The surface covered by this antibody Fv was a mostly helical, largely hydrophobic patch on a STAS domain-containing protein from Methylophilaceae. All structures and binding outcomes here came from computation, and none was measured.

Target: MQIIQKEDAWHLSGDLVVKNITQVLDASKLLEMPANLQLDFAEVSEVDTSAISLILEFQRRAIQQHTQVIVLNVPDNLLSLMQLYGVETFIVRS

Starting Fv: VH: QVQLVQSGAEVKKPGSSVKVSCKASGYNIDDLIINWVRQAPGQGLEWIGQIIPKYGFTNYNAKFQGRVTITVDKSTTTAYMELSSLRSEDTAVYFCAGEGFLDGHIFIKYWGQGTTVTVSS VL: DIQMTQSPSSLSASVGDRVTITCKASQDIRKNLAWYQQKPGKAPKFLIYYASRLAWGVPDRFSGSGSGTDFTLTISSLQPEDFATYFCQQLKTSPKTFGQGTKLEIK

Modelled complex:
Amino acid sequence: MQIIQKEDAWHLSGDLVVKNITQVLDASKLLEMPANLQLDFAEVSEVDTSAISLILEFQRRAIQQHTQVIVLNVPDNLLSLMQLYGVETFIVRS
Amino acid sequence: QVQLVQSGAEVKKPGSSVKVSCKASGYNIDDLIINWVRQAPGQGLEWIGQIIPKYGFTNYNAKFQGRVTITVDKSTTTAYMELSSLRSEDTAVYFCAGEGFLDGHIFIKYWGQGTTVTVSS
Amino acid sequence: DIQMTQSPSSLSASVGDRVTITCKASQDIRKNLAWYQQKPGKAPKFLIYYASRLAWGVPDRFSGSGSGTDFTLTISSLQPEDFATYFCQQLKTSPKTFGQGTKLEIK
């Protein structure tokens, strides 16, 4: 499972790329969204622009449930994509 | 296959606003990240900003922050760029441009024909 | 912001010549660079992505190279349709800045 829940965090792992992003999004529908969702990227390896879509989708779901998204342990390759698209303003802590 | 067709030329007075349209066809607009780029007469290309239409998420060049608004109307598959408080140095050809992706790498693949905006006193 | 500086700003060349245009980034952009061709009165046309990969349908006389801060576009044997203005663009971070352009004129 590339996405698992531990307490108030969803832990992402492996590649977040166009080939598999739909499977990750579908698996996330089975998880409970906590009041302050922490997305932990510590175990993420390769990314493409579909990782940006994943963050924006989780932000959209969080707004609908009156919660917010906090990103943790963002790797350099994902940070670069977030900077390219101006998504880095969602970064609350490392 | 993908076409970006822009609205016609505009002549505006200083201090007014202009809203340029960009109709996308041959592609699902939710899957097309749209950039706006301008070119002053005899000058180079200047990136204005972008929108991710699926989420309405915009990012602007700080130079234009506070004066530019980029939107999408999904029902008409049309993107818009509105620039306010116009000055003579805003005279340019304005392009909408769609991103392409190959092997996970980004580039601007599709270009509208351009819209000439002239700001004269 | 990452500044992109092209050299030369213009050059004159003859059909059949080999031409090299350079683009320098103010910061390391790895290979996040694209090249575009623009003819007068027309929209830009995509040529090269990821510093060195040709767009579909671009003639193989065009090539790109470089990484980090220094990049080149080479046209190995100029054709009449290659006389245009060429732009580089960095795609590492916002704003997605362009070089000022290199105008390639017929001699």

Numbering is sequential along each chain. Binder residues carry VH or VL, and unprefixed residues are the target's. At the outset, CDR-H2 lay against Leu56 and Phe90, CDR-H3 reached Thr49, CDR-L3 met Gln83 and Leu84, and all three VH loops touched Tyr85. Each mutant was built on the template, meaning the best design so far.

The first mutant paired VH F101L with VL S94D. VH Phe101 had packed against Thr49, and VL Ser94 had made a backbone-to-backbone hydrogen bond with Gln83. Predicted binding showed a loss relative to the template. No reliable pose emerged, so neither the lost ring nor the added charge could be singled out.

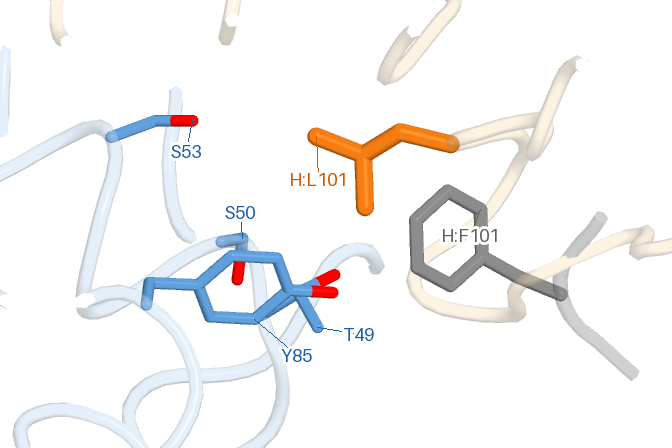
VH F101L near Thr49 and Tyr85, with the old side chain gray, the new one orange and target residues blue. Dashes in these pictures mark polar contacts in a single prediction; the discussion ignores those that don't recur across predictions.

VH G104A and VL P95Y changed CDR3 residues that had no stable contact with the target. This mutant brought a predicted gain in affinity and became the template. VH Ala104 only grazed Tyr85 and VL Tyr95 made no lasting contact, but the pose shifted. VH Phe101 now packed against Tyr85 and Val87, and VH Asn59 hydrogen-bonded to the Gly86 backbone, while VH Glu99 lost its bond to Tyr85. The benefit was probably indirect, through loop shape.

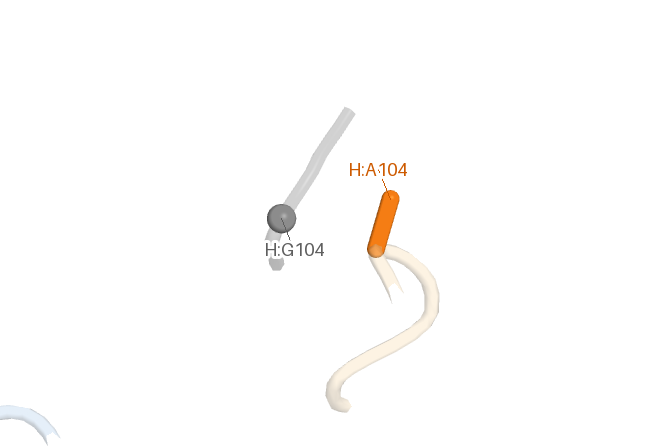
Close-up of VH G104A, with no target residue near enough to draw.

VL L91F, T93R and S94T all fell in CDR-L3, where VL Leu91 had brushed Leu84, VL Thr93 had brushed Gln83 and Leu84, and VL Ser94 had bonded to Gln83. In the model, they left the binder far worse at binding, with no dependable pose. Together, the larger side chains may have crowded the loop.

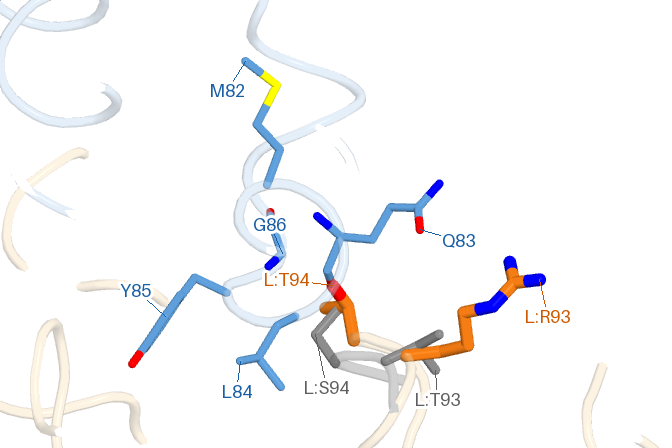
VL S94T and T93R beside Gln83, Leu84 and Tyr85.

VH I106L and VL L91T replaced residues at Leu84, which VH Ile106 had packed against and VL Leu91 had just reached. Predicted affinity was greatly diminished, and the complex could not be modelled with confidence. Reshaping both neighbors of Leu84 at once may have spoiled the fit.

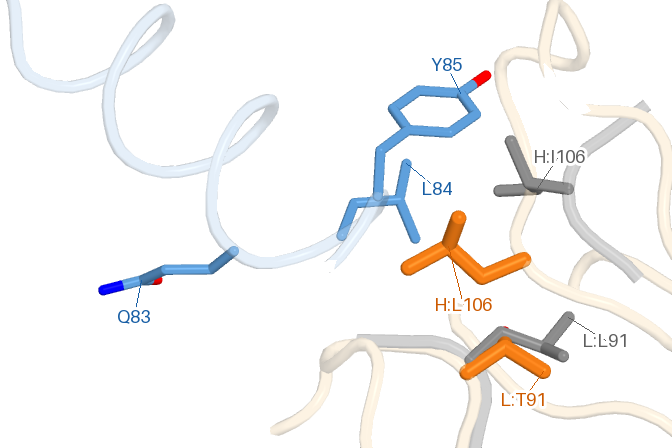
VH I106L and VL L91T around Leu84.

Next came VH N59D and F101Y. VH Asn59 had bonded to the Gly86 backbone, and VH Phe101 had rested on Tyr85 and Val87. Computed binding worsened sharply, leaving no trustworthy pose. Aspartate lacks asparagine's hydrogen-bond donor and tyrosine adds a hydroxyl to a greasy contact, so either could have been responsible.

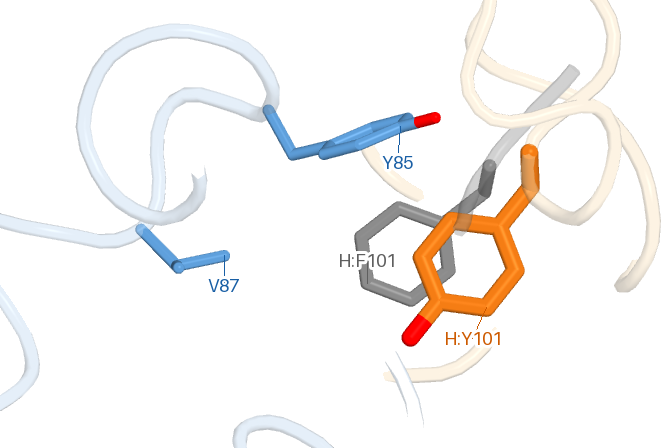
VH F101Y next to Tyr85 and Val87.

In CDR-H2, VH I52M changed a residue that had skimmed Tyr85, Gly86 and Val87, and VH N59F replaced the partner of Gly86. The predicted result was a large loss against the template, without a settled pose. Like aspartate, phenylalanine cannot donate a side-chain hydrogen bond, a plausible common cause.

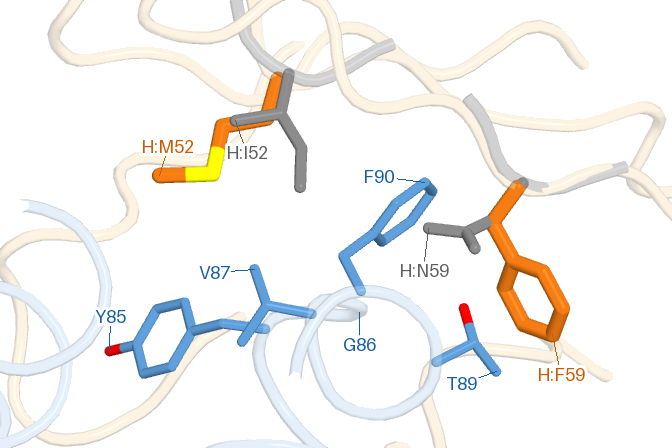
VH I52M and N59F near Tyr85, Gly86 and Val87.

VH L102D and A104T altered CDR-H3. VH Leu102 had packed against Thr49, Ile52 and Tyr85, its backbone bonded to Thr49, while VH Ala104 had grazed Tyr85. The mutant suffered a steep drop in predicted affinity and had no credible pose. Burying a carboxylate where leucine sat was probably costly.

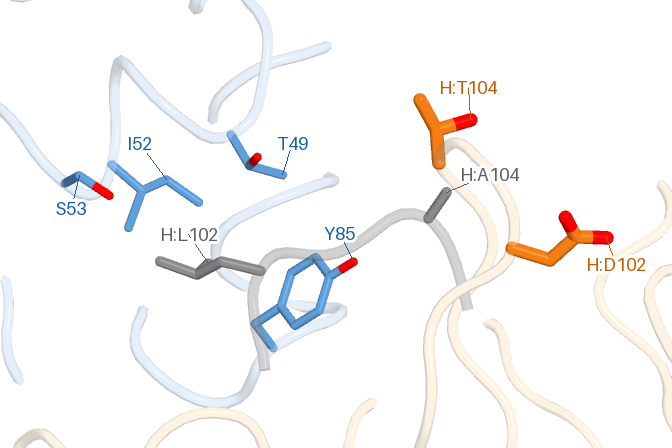
VH L102D and A104T with Thr49, Ile52 and Tyr85.

VH F57A and G100A changed a ring that had lain across Leu56, Val87 and Phe90, and a glycine at the edge of Tyr85. The modelled binder appeared much worse at binding, and its placement was uncertain. Alanine would leave that hydrophobic patch uncovered, although the glycine may have mattered too.

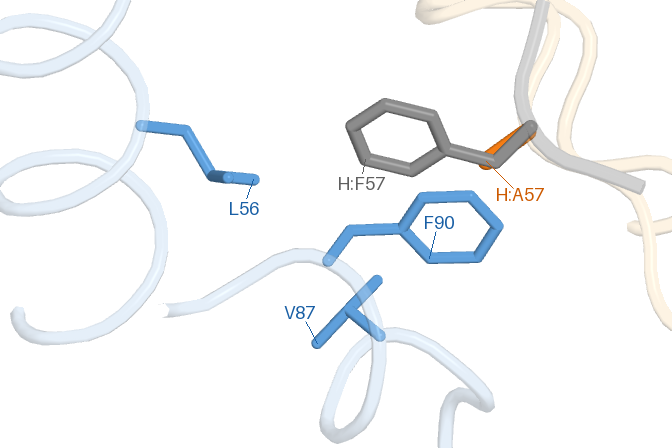
VH F57A facing Leu56, Val87 and Phe90.

VH K54E replaced a lysine with no persistent contact, and VL T93Y a threonine lightly touching Gln83 and Leu84. Predicted affinity improved, making this the template. VH Glu54 formed a salt bridge with Arg60, and VL Tyr93 packed against Gln83. VH Tyr55 also settled against Arg60, VH Leu102 against Ser53, and VL Ser94 against Tyr85. Complementary charge and a broader side chain could both have helped.

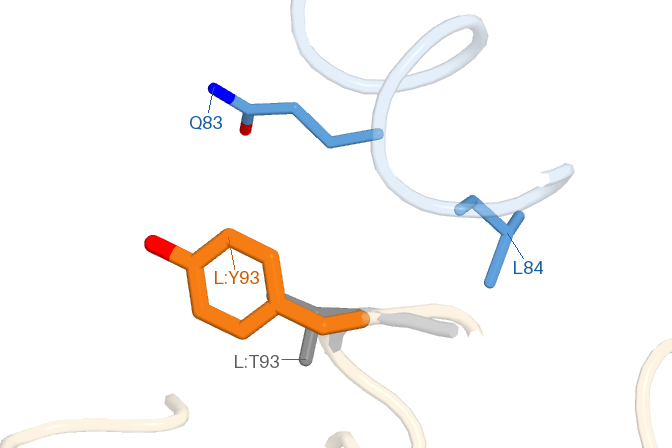
VL T93Y beside Gln83 and Leu84.

VH G56E changed a glycine without a regular target partner, and VL S94A the serine touching Gln83 and Tyr85. Computed binding held about level, and the template stayed. VH Glu56 found no partner, while VL Ala94 kept both contacts, suggesting the hydroxyl was dispensable. VH Glu54 traded its salt bridge for a backbone hydrogen bond with Arg60, and VH Asn59 lost its bond, perhaps offset by new CDR-H2 packing against Glu57 and Gly86.

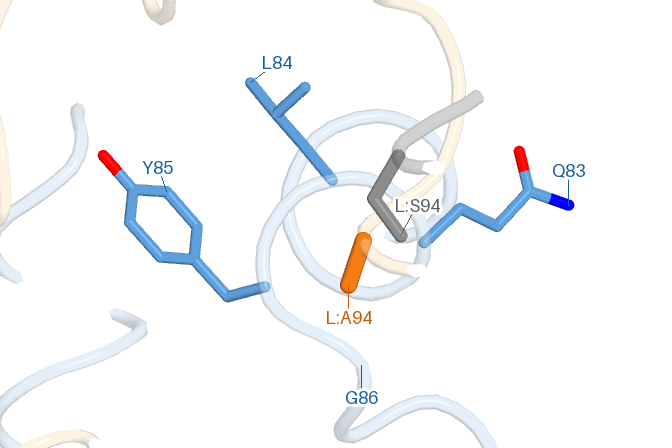
VL S94A alongside Gln83, Tyr85 and Gly86.

VH L102E and VL Y93F altered the leucine nestled among Thr49, Ile52, Ser53 and Tyr85, and the tyrosine on Gln83. The prediction was a heavy loss relative to the template, with no convincing pose. A second acid at VH position 102 pointed to a need for nonpolar packing, though neither was tested alone.

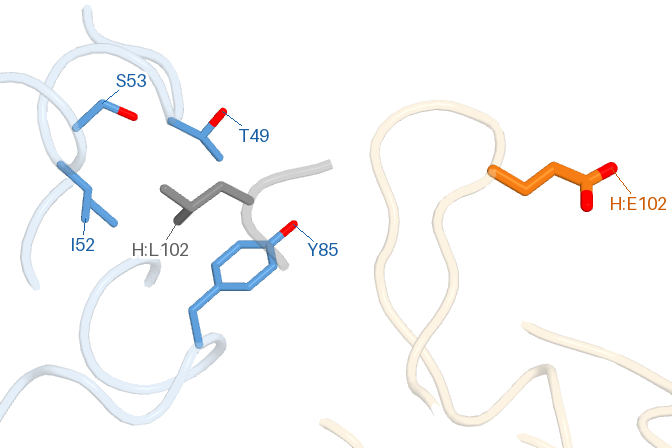
VH L102E among Thr49, Ile52, Ser53 and Tyr85.

VH I33L and T58V replaced a CDR-H1 residue packed against Tyr85 and a CDR-H2 residue brushing Phe90. This mutant showed a loss in predicted affinity. VH Val58 still brushed Phe90, but VH Leu33 now only grazed Tyr85, suggesting that isoleucine's shape suited the ring better.

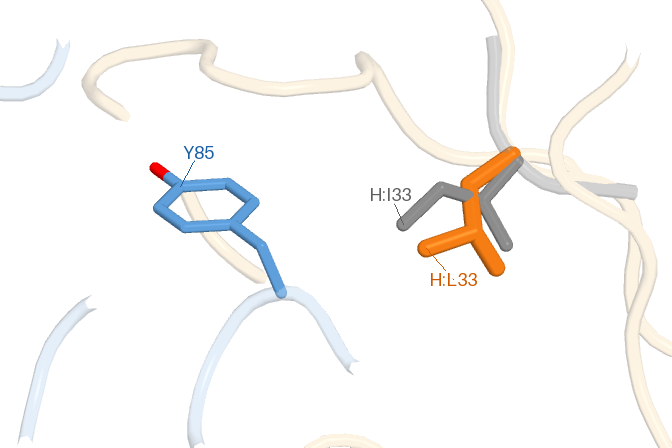
VH I33L next to Tyr85.

VH E54K reversed the charge facing Arg60, and VL S94V changed the serine at Gln83 and Tyr85. In the model, the pair left the binder far worse at binding, without a reliable pose. Lysine would forfeit the salt bridge, but earlier templates had docked with it, so the branched valine probably contributed.

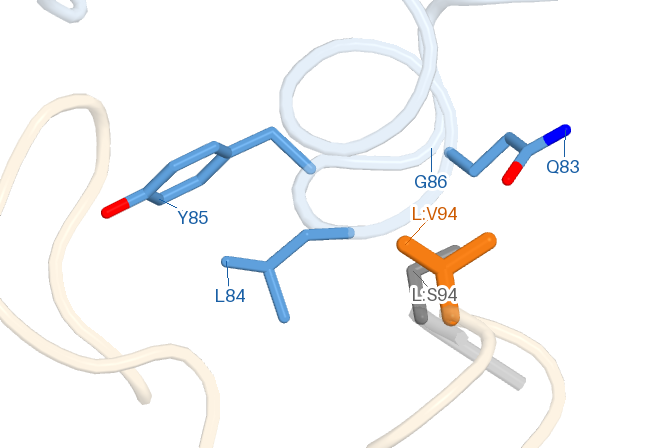
VL S94V near Gln83, Leu84 and Tyr85.

VH H105E, VH I106G and VL L91M came together. VH His105 had lacked a stable contact, VH Ile106 had packed against Leu84 and Tyr85, and VL Leu91 had brushed Leu84. Predicted affinity improved, and the mutant became the template. VH Gly106 and VL Met91 touched the target only lightly, but Tyr85 gained hydrogen bonds from VH Asp103 and the backbones of VH Ala104 and VH Glu105. Glycine may have let the loop close around Tyr85, though no substitution was isolated.

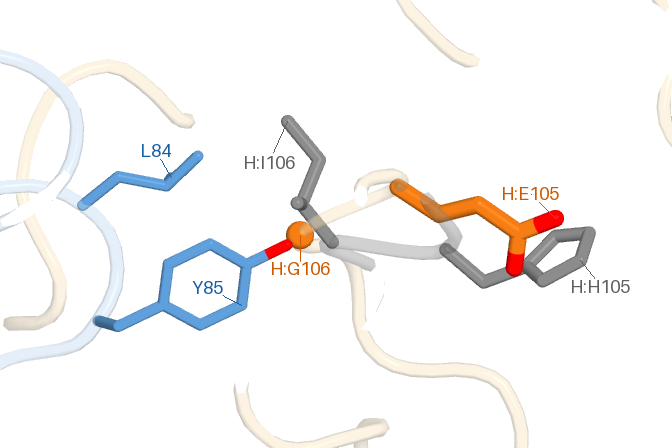
VH I106G and H105E by Leu84 and Tyr85.

VH I33V and F57Y changed the isoleucine on Tyr85 and the ring on Leu56, Val87 and Phe90. Computed binding worsened. VH Val33 no longer held Tyr85, and VH Tyr57 kept Val87 and Phe90 but lost Leu56. Both substitutions thinned the hydrophobic packing, which likely explained the decline.

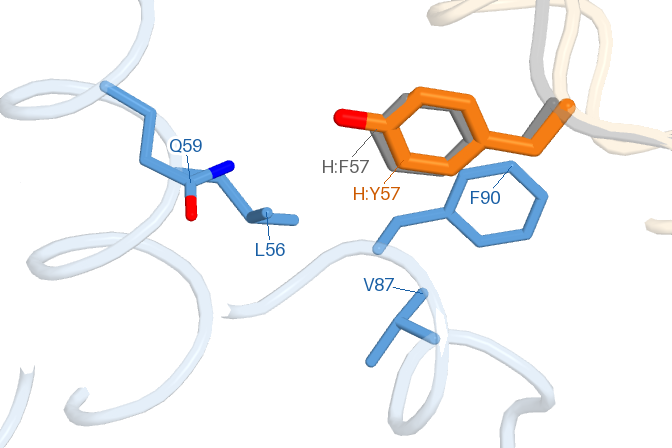
VH F57Y with Leu56, Val87 and Phe90.

VH E54L replaced the salt-bridge partner of Arg60, and VL S94G the serine that bonded to Gln83 and Gly86 and leaned on Tyr85. The predicted result was a large loss, with no dependable pose. Leucine cannot pair with arginine, and glycine may have loosened CDR-L3.

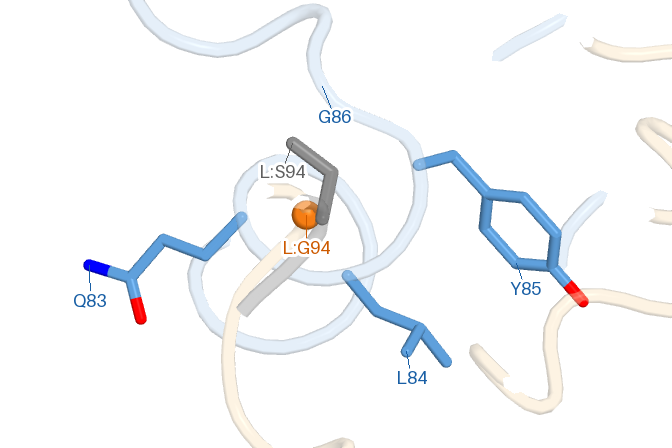
VL S94G beside Gln83, Tyr85 and Gly86.

The best design carried VH K54E, G104A, H105E and I106G with VL L91M, T93Y and P95Y. It was predicted to bind far better than the starting Fv, through a confidently modelled interface.

Final Fv: VH: QVQLVQSGAEVKKPGSSVKVSCKASGYNIDDLIINWVRQAPGQGLEWIGQIIPEYGFTNYNAKFQGRVTITVDKSTTTAYMELSSLRSEDTAVYFCAGEGFLDAEGFIKYWGQGTTVTVSS VL: DIQMTQSPSSLSASVGDRVTITCKASQDIRKNLAWYQQKPGKAPKFLIYYASRLAWGVPDRFSGSGSGTDFTLTISSLQPEDFATYFCQQMKYSYKTFGQGTKLEIK

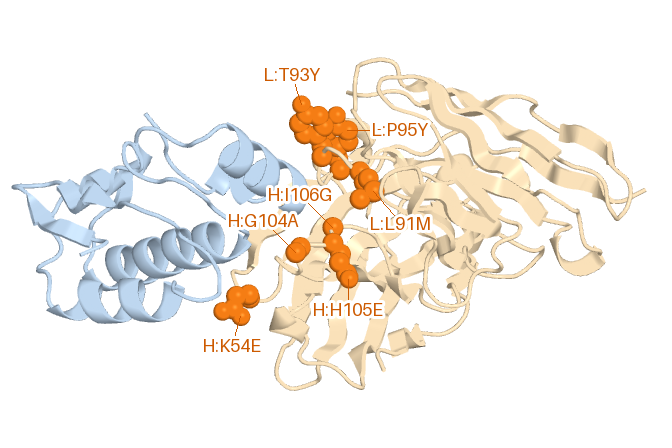
The final complex, with the target pale blue, the binder pale orange and side chains that differ from the start as orange spheres.

Overall, the predictions favored surrounding Tyr85 with packing from VH Ile33, VH Phe101 and VH Leu102, and with hydrogen bonds from VH residues 103 to 105. They favored phenylalanine at VH 57 over Leu56, Val87 and Phe90, asparagine at VH 59 by Gly86, and glutamate at VH 54 beside VH Tyr55, facing Arg60. At Gln83, they favored tyrosine at VL 93 and serine or alanine at VL 94.

The substitutions to avoid, on these predictions, were acids at VH 102, replacements of VH Ile33, VH Phe57, VH Asn59 or VH Phe101, loss of the acid at VH 54, and branched, acidic or glycine residues at VL 94. Since every mutant combined substitutions, each preference remained an inference.